# Substitutions in a minibinder against a PemK/MazF family toxin

The surface covered by this binder consisted mostly of loops, with hydrophobic side chains lying among arginines and short stretches of strand and helix alongside. It belongs to a bacterial PemK/MazF family toxin from a type II toxin-antitoxin system. All structures and binding outcomes here were computed, and none is an experimental finding.

Target sequence: MGVRPAFPATAGKKEMKRGNVVWVNLTDTFPPEMGKMRPGIIISNTDHNGILETVVIIPLSSRAPEIWPLRVRIAVGTKKPSFAIIPGLRQVSKARLHEVIGIASEETTESLFAAATAYLSD

Starting minibinder, 66 residues: DEELRRAVADIHRELLKGYGPEDGQEVFDRLMRLVAAAGITTVSAFLAAADEAINRFIDENYDPDQ

The two are predicted to dock like this:
């Protein structure tokens, strides 16, 4: 209880949609993975999210400027600028997902796919 | 290597825009030294090197939380 927030289990039953920006509990990740409780944007297909116990996210950071295609500015639901950290793209259990804090436009999610493709492709 | 030269120019521009002329150029110079030392010849390897150089700069100059 001390250093970790207690978060309710949300696995399996909660509908998670592509474009949702949610709090993600990464506090027990293995360094140098991105850690801490931080926002992440769900980029996995909404139909897949409804069936699977996992989603694919891109974690956000409030630090570091936009450096396309590595760090993409996201203007959703947060008071200060946030940047999607493309190399941090990962699968997470729905149990790690908490409060939805914003919903990205389809244009924003398409921009993230373009950056991820540019980064992941040969 | 025309595609690689474009990627290098694009990343250089992004670094100067994002970090300003002094810090952006410092990160770029570090990146290009890594590129030379590792013999990087592809866009994909270059982008990985760029991510590494940026992360090191952040670690040196910002608090460890990203």

Each variant was made from, and compared with, the working design, meaning the best design up to that point. Substitutions were always in the binder.

1. The glutamine 66 to tryptophan variant showed about the same predicted binding. At the binder's C-terminus, glutamine had only grazed target Arg38, Leu60 and Ser61. Tryptophan lay against target Pro39, Ser61, Ser62 and Thr78 and hydrogen bonded to Ser62. The pose shifted, giving binder Glu60 and Asn61 new hydrogen bonds while binder Ile54 and Asn55 lost target Arg71. Gains and losses may have cancelled, and the starting sequence remained the working design.

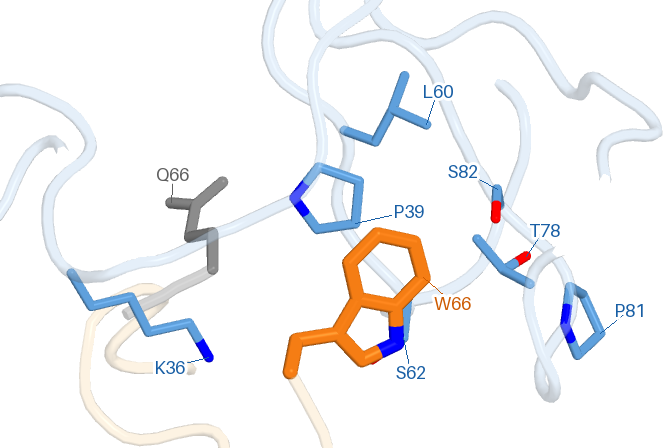
Glutamine 66 to tryptophan, with the old binder laid onto the new pose, the old side chain gray, the new one orange, and target residues including Pro39, Ser62 and Thr78 blue. In every panel, a dashed line is a polar contact in that particular model; some don't hold up in repeat predictions, and the text doesn't count them.

2. Swapping isoleucine 54 to glutamine gave what was predicted to be a far weaker binder. The isoleucine, in helix 3, had rested against target Arg71, and the variant could not be placed reliably on the target. A polar amide is plausibly a poor replacement where a hydrocarbon side chain sits in the interface. Ile54 stayed.

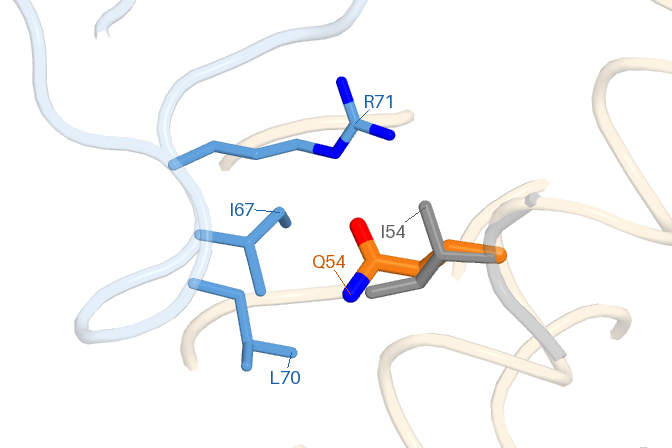
Isoleucine 54 to glutamine, laid onto the earlier pose beside target Ile67, Leu70 and Arg71.

3. Changing glutamate 3 to arginine yielded a binder modelled to grip the target far more firmly. Glutamate, early in helix 1, had made no lasting contact, whereas arginine hydrogen bonded to the backbone of target Asp122. The pose shifted, bringing binder Leu15 and Tyr19 onto target Ile67 and taking binder Ile54 and Asn55 off target Arg71. Replacing a negative charge with a positive one near the target's acidic end probably helped, as may the new hydrophobic packing. This became the working design.

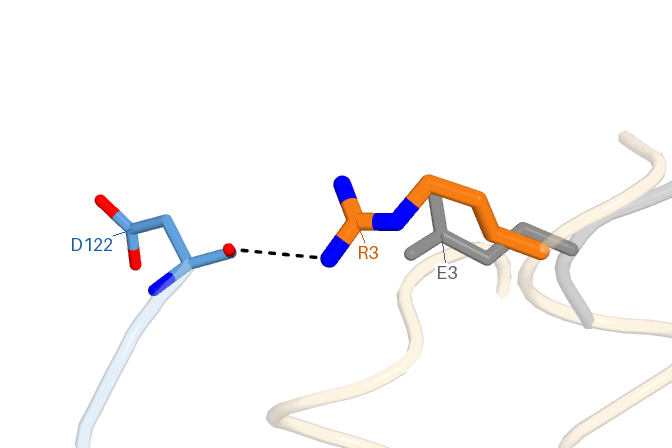
Glutamate 3 to arginine, with target Asp122.

4. With aspartate 1 to serine and aspartate 63 to glycine applied, predicted binding was enhanced. Position 1 had no stable target contact before or after, and position 63, in the binder's tail, kept its backbone hydrogen bond to target Arg63. Binder Asp65 gained a hydrogen bond to target Ser61, and binder Gln66 reached target Pro31. Glycine's flexibility may have let the tail settle, but neither substitution was tested alone. Both were carried forward.

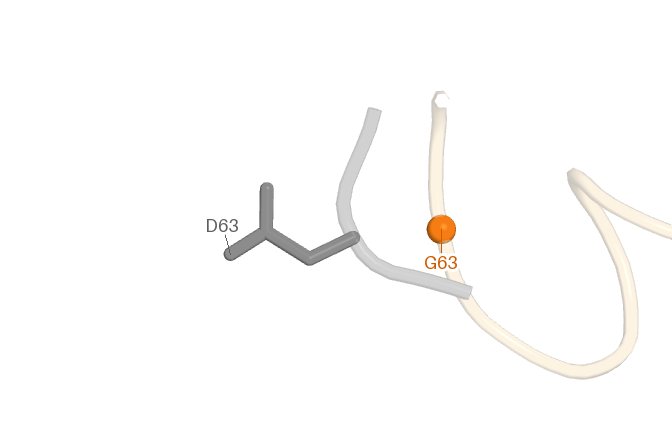
Aspartate 63 to glycine, with no target residue near enough to be drawn.

5. The next substitution was serine 44 to lysine, and the computed verdict was strongly destabilizing for binding. Serine, in helix 3, had brushed target Asp122, and lysine only skimmed target Ser121 and Asp122. Binder Arg3 lost its hydrogen bond to that aspartate, and binder Gln66 left target Pro31. A second long, positive side chain may have disturbed the arrangement around Arg3 without forming a good contact itself. Ser44 was retained.

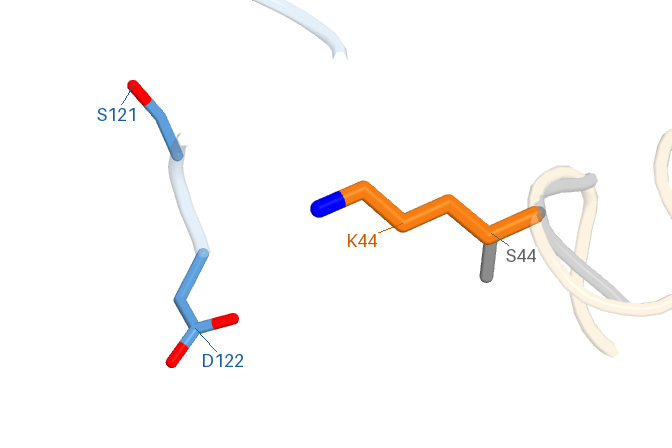
Serine 44 to lysine near target Ser121 and Asp122, with the old binder laid onto the new pose.

6. The variant combining glycine 63 to asparagine with proline 64 to serine showed poorer predicted binding. Both original tail residues had made backbone hydrogen bonds to target Arg63. Asparagine hardly reached it, the serine backbone bonded to target Lys36 instead, and binder Gln66 lost target Pro31. Glycine and proline have unusual backbone preferences, so replacing them probably reshaped the tail. Neither change was kept.

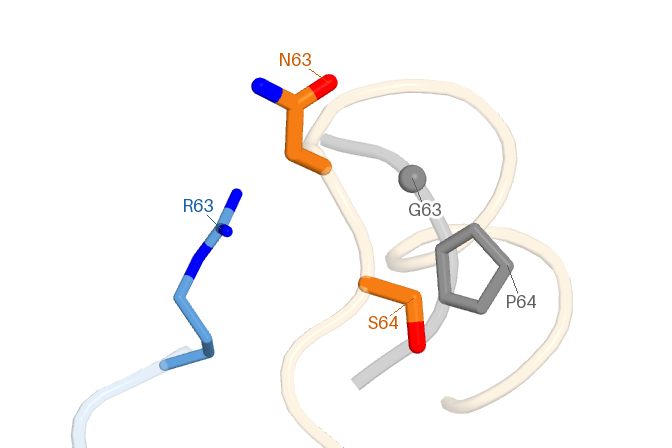
Glycine 63 to asparagine and proline 64 to serine, with target Arg63.

7. After a swap of glutamate 14 to histidine, the binder ended up far weaker in the prediction. This helix 1 glutamate had lain against target Ile67 and hydrogen bonded to the backbone of target Trp68. No trustworthy pose emerged with histidine. A carboxylate on a flexible arm is well suited to accepting a backbone hydrogen bond, and the ring probably could not reproduce that geometry. Glu14 stayed.

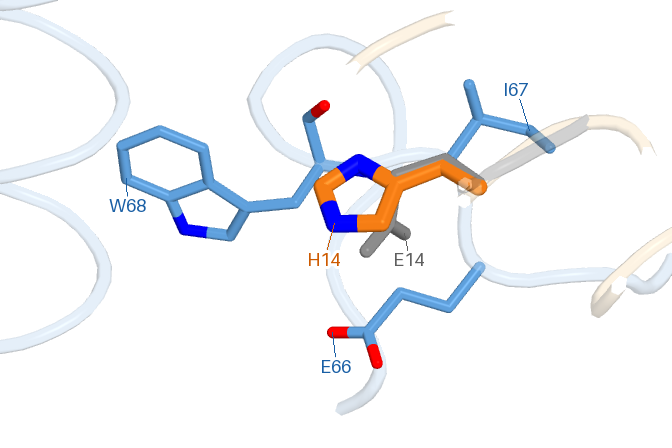
Glutamate 14 to histidine, laid onto the earlier pose beside target Glu66, Ile67 and Trp68.

8. Tyrosine 19 to phenylalanine yielded a binder expected to hold the target more firmly. Either ring, in helix 1, covered target Pro65 and Ile67, and removing the hydroxyl plausibly suited that nonpolar patch. Elsewhere, binder Ile58 gained packing against target Arg71 and binder Asp59 formed a salt bridge with target Arg63. Binder Pro64 lost its bond to Arg63 and binder Gln66 left target Pro31, suggesting that those tail contacts were dispensable. This became the working design.

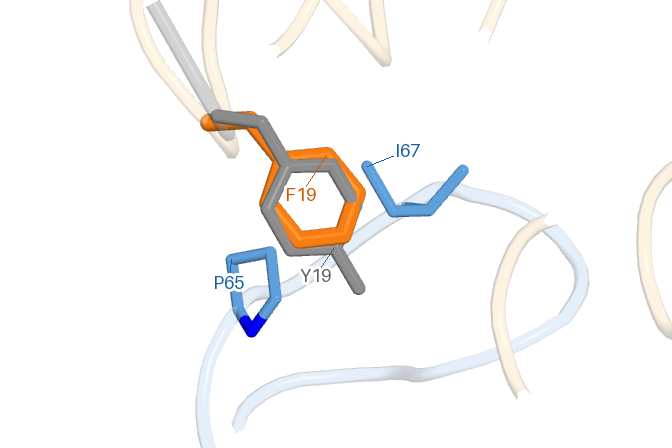
Tyrosine 19 to phenylalanine, with target Pro65 and Ile67.

9. With isoleucine 58 to aspartate applied, modelled binding was greatly reduced. The helix 3 isoleucine had lain against target Arg63 and Arg71. Aspartate still touched Arg63 and formed a salt bridge with it, but lost Arg71, and the binder adopted a different pose. Arginines offer hydrocarbon stems as well as charged tips, and here nonpolar packing was apparently worth more than an ion pair. Ile58 was kept.

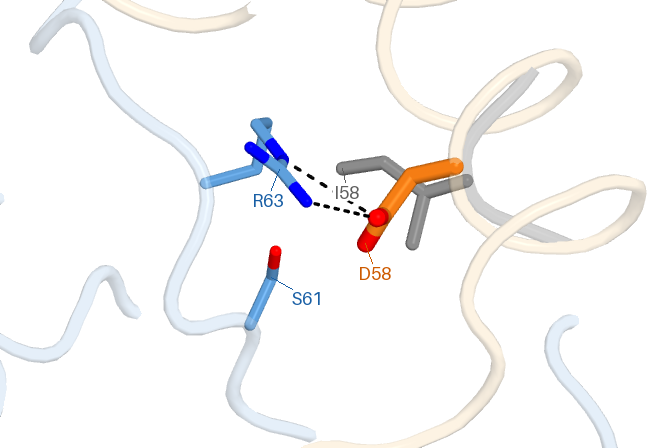
Isoleucine 58 to aspartate near target Ser61 and Arg63, with the old binder laid onto the new pose.

10. For arginine 3 to lysine, the predicted verdict was roughly neutral for binding. The hydrogen bond to the backbone of target Asp122 disappeared, and lysine found no lasting contact in its place. This suggests that the charge at position 3 mattered more than that particular bond. The working design kept Arg3.

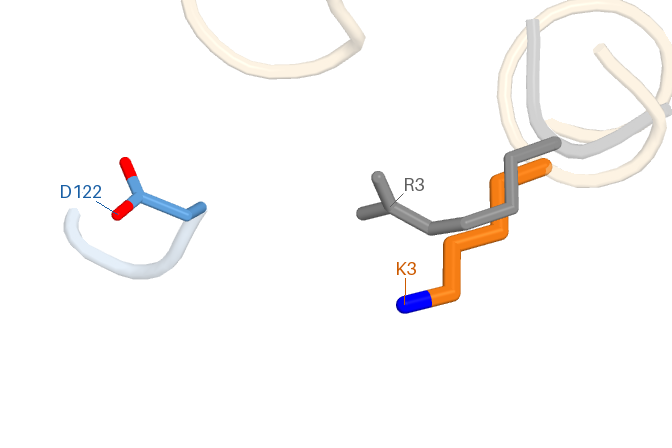
Arginine 3 to lysine, with target Asp122.

11. The variant carrying glutamate 14 to aspartate and isoleucine 54 to serine showed far poorer computed binding. Glu14 had contacted target Ile67 and Trp68, bonding to the latter's backbone, and Ile54 by now also rested on Ile67. The variant had no dependable pose. Aspartate retains the charge with less reach, and serine removes hydrophobic bulk, so either could have been responsible. Both were discarded.

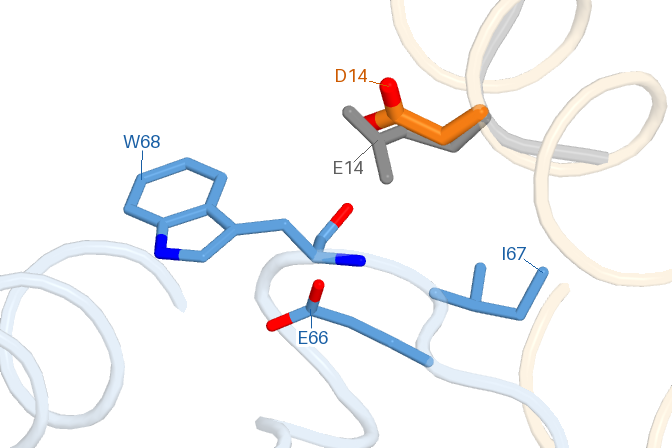
Glutamate 14 to aspartate, laid onto the earlier pose beside target Glu66, Ile67 and Trp68.

12. Swapping lysine 17 to glutamate left a design predicted to bind much like the working design. Neither residue at this helix 1 position engaged the target consistently, which probably explains why even a charge reversal was tolerated. Lys17 remained.

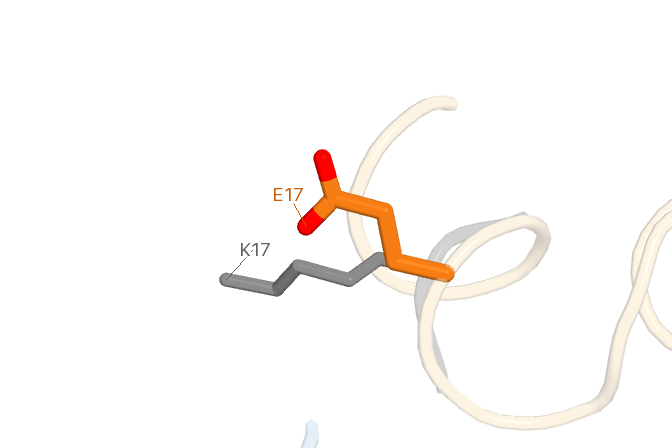
Lysine 17 to glutamate, with no target residue close enough to be shown.

13. Alanine 50 to leucine yielded a binder modelled to grip less firmly. Alanine, in helix 3, had made only glancing contact with target Leu70, while leucine packed against it. Binder Tyr62 also gained contact with target Arg63, but binder Ile58 lost target Arg71 and binder Asp59 lost its salt bridge. The extra bulk may have nudged the rest of the helix out of place. Ala50 stayed.

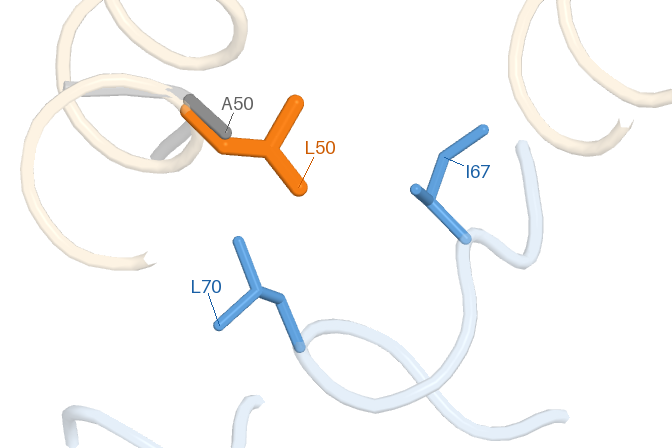
Alanine 50 to leucine, with target Ile67 and Leu70.

14. With arginine 3 to phenylalanine and aspartate 51 to isoleucine applied, expected binding fell sharply. Arg3 had bonded to the backbone of target Asp122, and Asp51, in helix 3, had sat against target Leu70 and Pro87. The variant's placement was too uncertain to read new contacts. Losing the positive charge at position 3 is a plausible cause, but its effect could not be separated from that of the isoleucine. Neither was adopted.

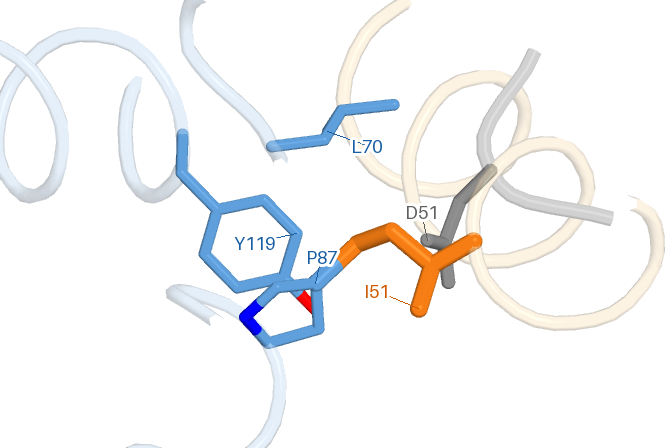
Aspartate 51 to isoleucine, with target Leu70, Pro87 and Tyr119.

15. Phenylalanine 19 to tyrosine came with isoleucine 54 to leucine, and the modelled verdict was strongly destabilizing for binding. Tyrosine still covered target Pro65 and Ile67, and leucine touched target Arg71 as well as Ile67. Binder Asn55, Tyr62 and Pro64 gained contacts, but binder Ile58 came off target Arg63 and Arg71, and the Asp59 salt bridge broke. Restoring tyrosine undid an earlier gain, and leucine's different branching may have added to the cost by displacing Ile58. The pair was dropped.

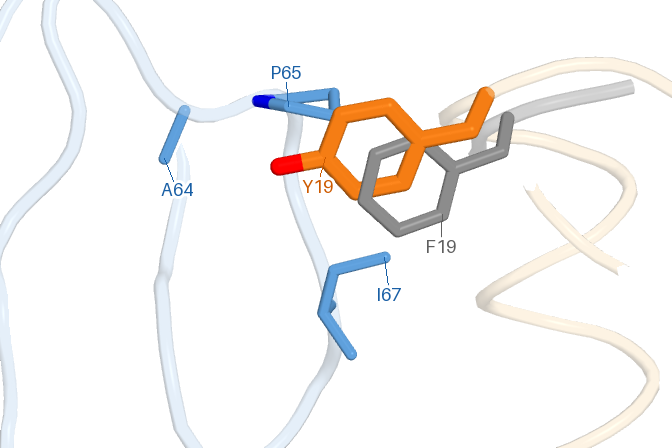
Phenylalanine 19 to tyrosine, with target Ala64, Pro65 and Ile67.

16. The arginine 3 to leucine plus phenylalanine 19 to tyrosine variant showed much poorer predicted binding. Leucine offered nothing in place of the bond to target Asp122, while tyrosine stayed on target Pro65 and Ile67. Binder Tyr62 gained a backbone hydrogen bond to target Arg63, but binder Glu14 and Ile58 lost their packing against target Trp68 and Arg71, respectively, and the Asp59 salt bridge went too. The missing charge and the restored hydroxyl may both have contributed. The working design was unchanged.

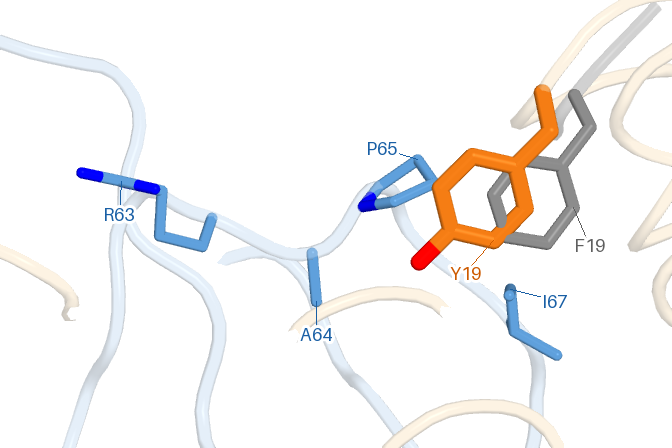
Phenylalanine 19 to tyrosine, with target Arg63, Ala64, Pro65 and Ile67.

17. Swapping glutamate 14 to tryptophan and aspartate 51 to tryptophan gave a weaker binder in the model. Binder Trp14 touched target Glu66, Ile67 and Trp68 but lacked glutamate's hydrogen bond to the backbone. Binder Trp51 kept target Leu70 and Pro87 and added Arg71 and Ile85. The broader packing may have failed to repay the lost bond, although the two effects were not isolated. Neither was carried forward.

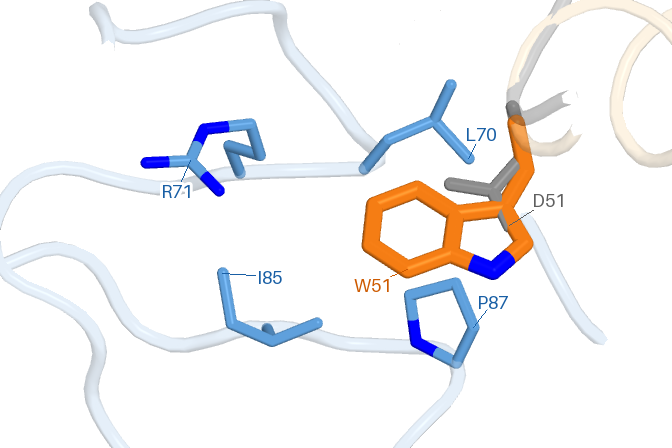
Aspartate 51 to tryptophan, with target Leu70, Arg71, Ile85 and Pro87.

18. Alanine 50 to tyrosine yielded a binder predicted to hold the target far less firmly. Alanine had just reached target Leu70, and with tyrosine no convincing pose was found. Together with the leucine result, this suggests a tight space where the penalty grows with side chain size. Ala50 was retained.

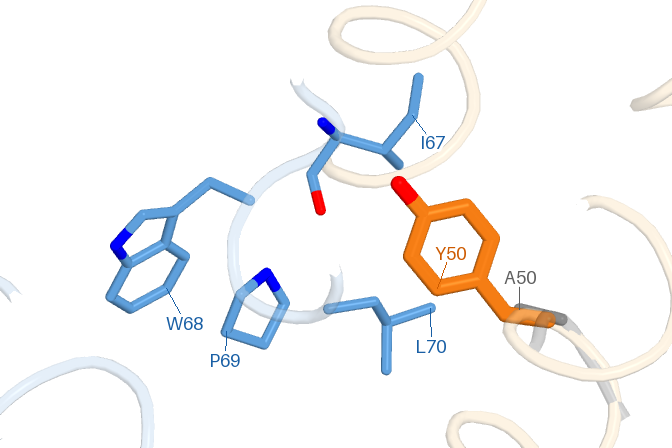
Alanine 50 to tyrosine, laid onto the earlier pose beside target Ile67, Trp68, Pro69 and Leu70.

The best design overall was variant 8, which combined aspartate 1 to serine, glutamate 3 to arginine, tyrosine 19 to phenylalanine and aspartate 63 to glycine. Its predicted binding was far better than that of the start, and its interface was modelled with confidence.

Final sequence: SERLRRAVADIHRELLKGFGPEDGQEVFDRLMRLVAAAGITTVSAFLAAADEAINRFIDENYGPDQ

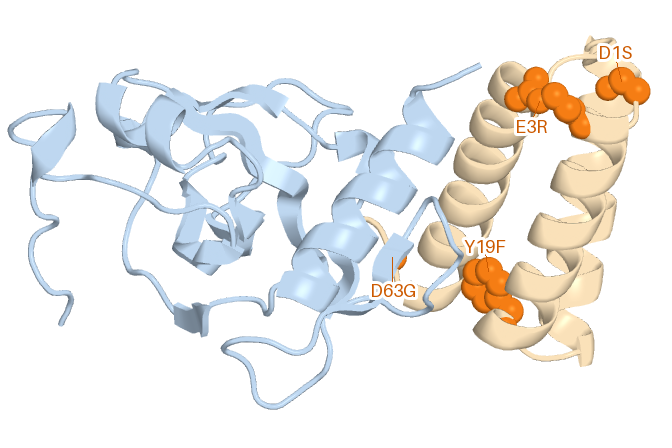
The whole final complex, with the target pale blue, the binder pale orange, and side chains that differ from the start as orange spheres.

The predictions favored a binder that surrounds target Ile67 with nonpolar side chains: Leu15, Ile54 and Phe19, the last preferred over tyrosine. Beside them, binder Glu14 supplied a hydrogen bond to the backbone of target Trp68. Position 3 did best with a positive residue, arginine or lysine, near target Asp122. Along helix 3, Leu47 met target Pro69 and Tyr119, Asp51 met target Leu70 and Pro87, and hydrophobic Ile58 lay against target Arg63 and Arg71, with binder Asp59 providing the salt bridge to Arg63. In the tail, the favored arrangement kept Gly63 and Pro64, with Asp65 engaging target Arg38 and Ser61.

The predictions argued against polar replacements at binder positions 54 and 58, bulk at 50, lysine at 44 and giving up glutamate at 14. Added contact alone was a poor guide, since several variants gained packing or a salt bridge locally and were still predicted to bind worse.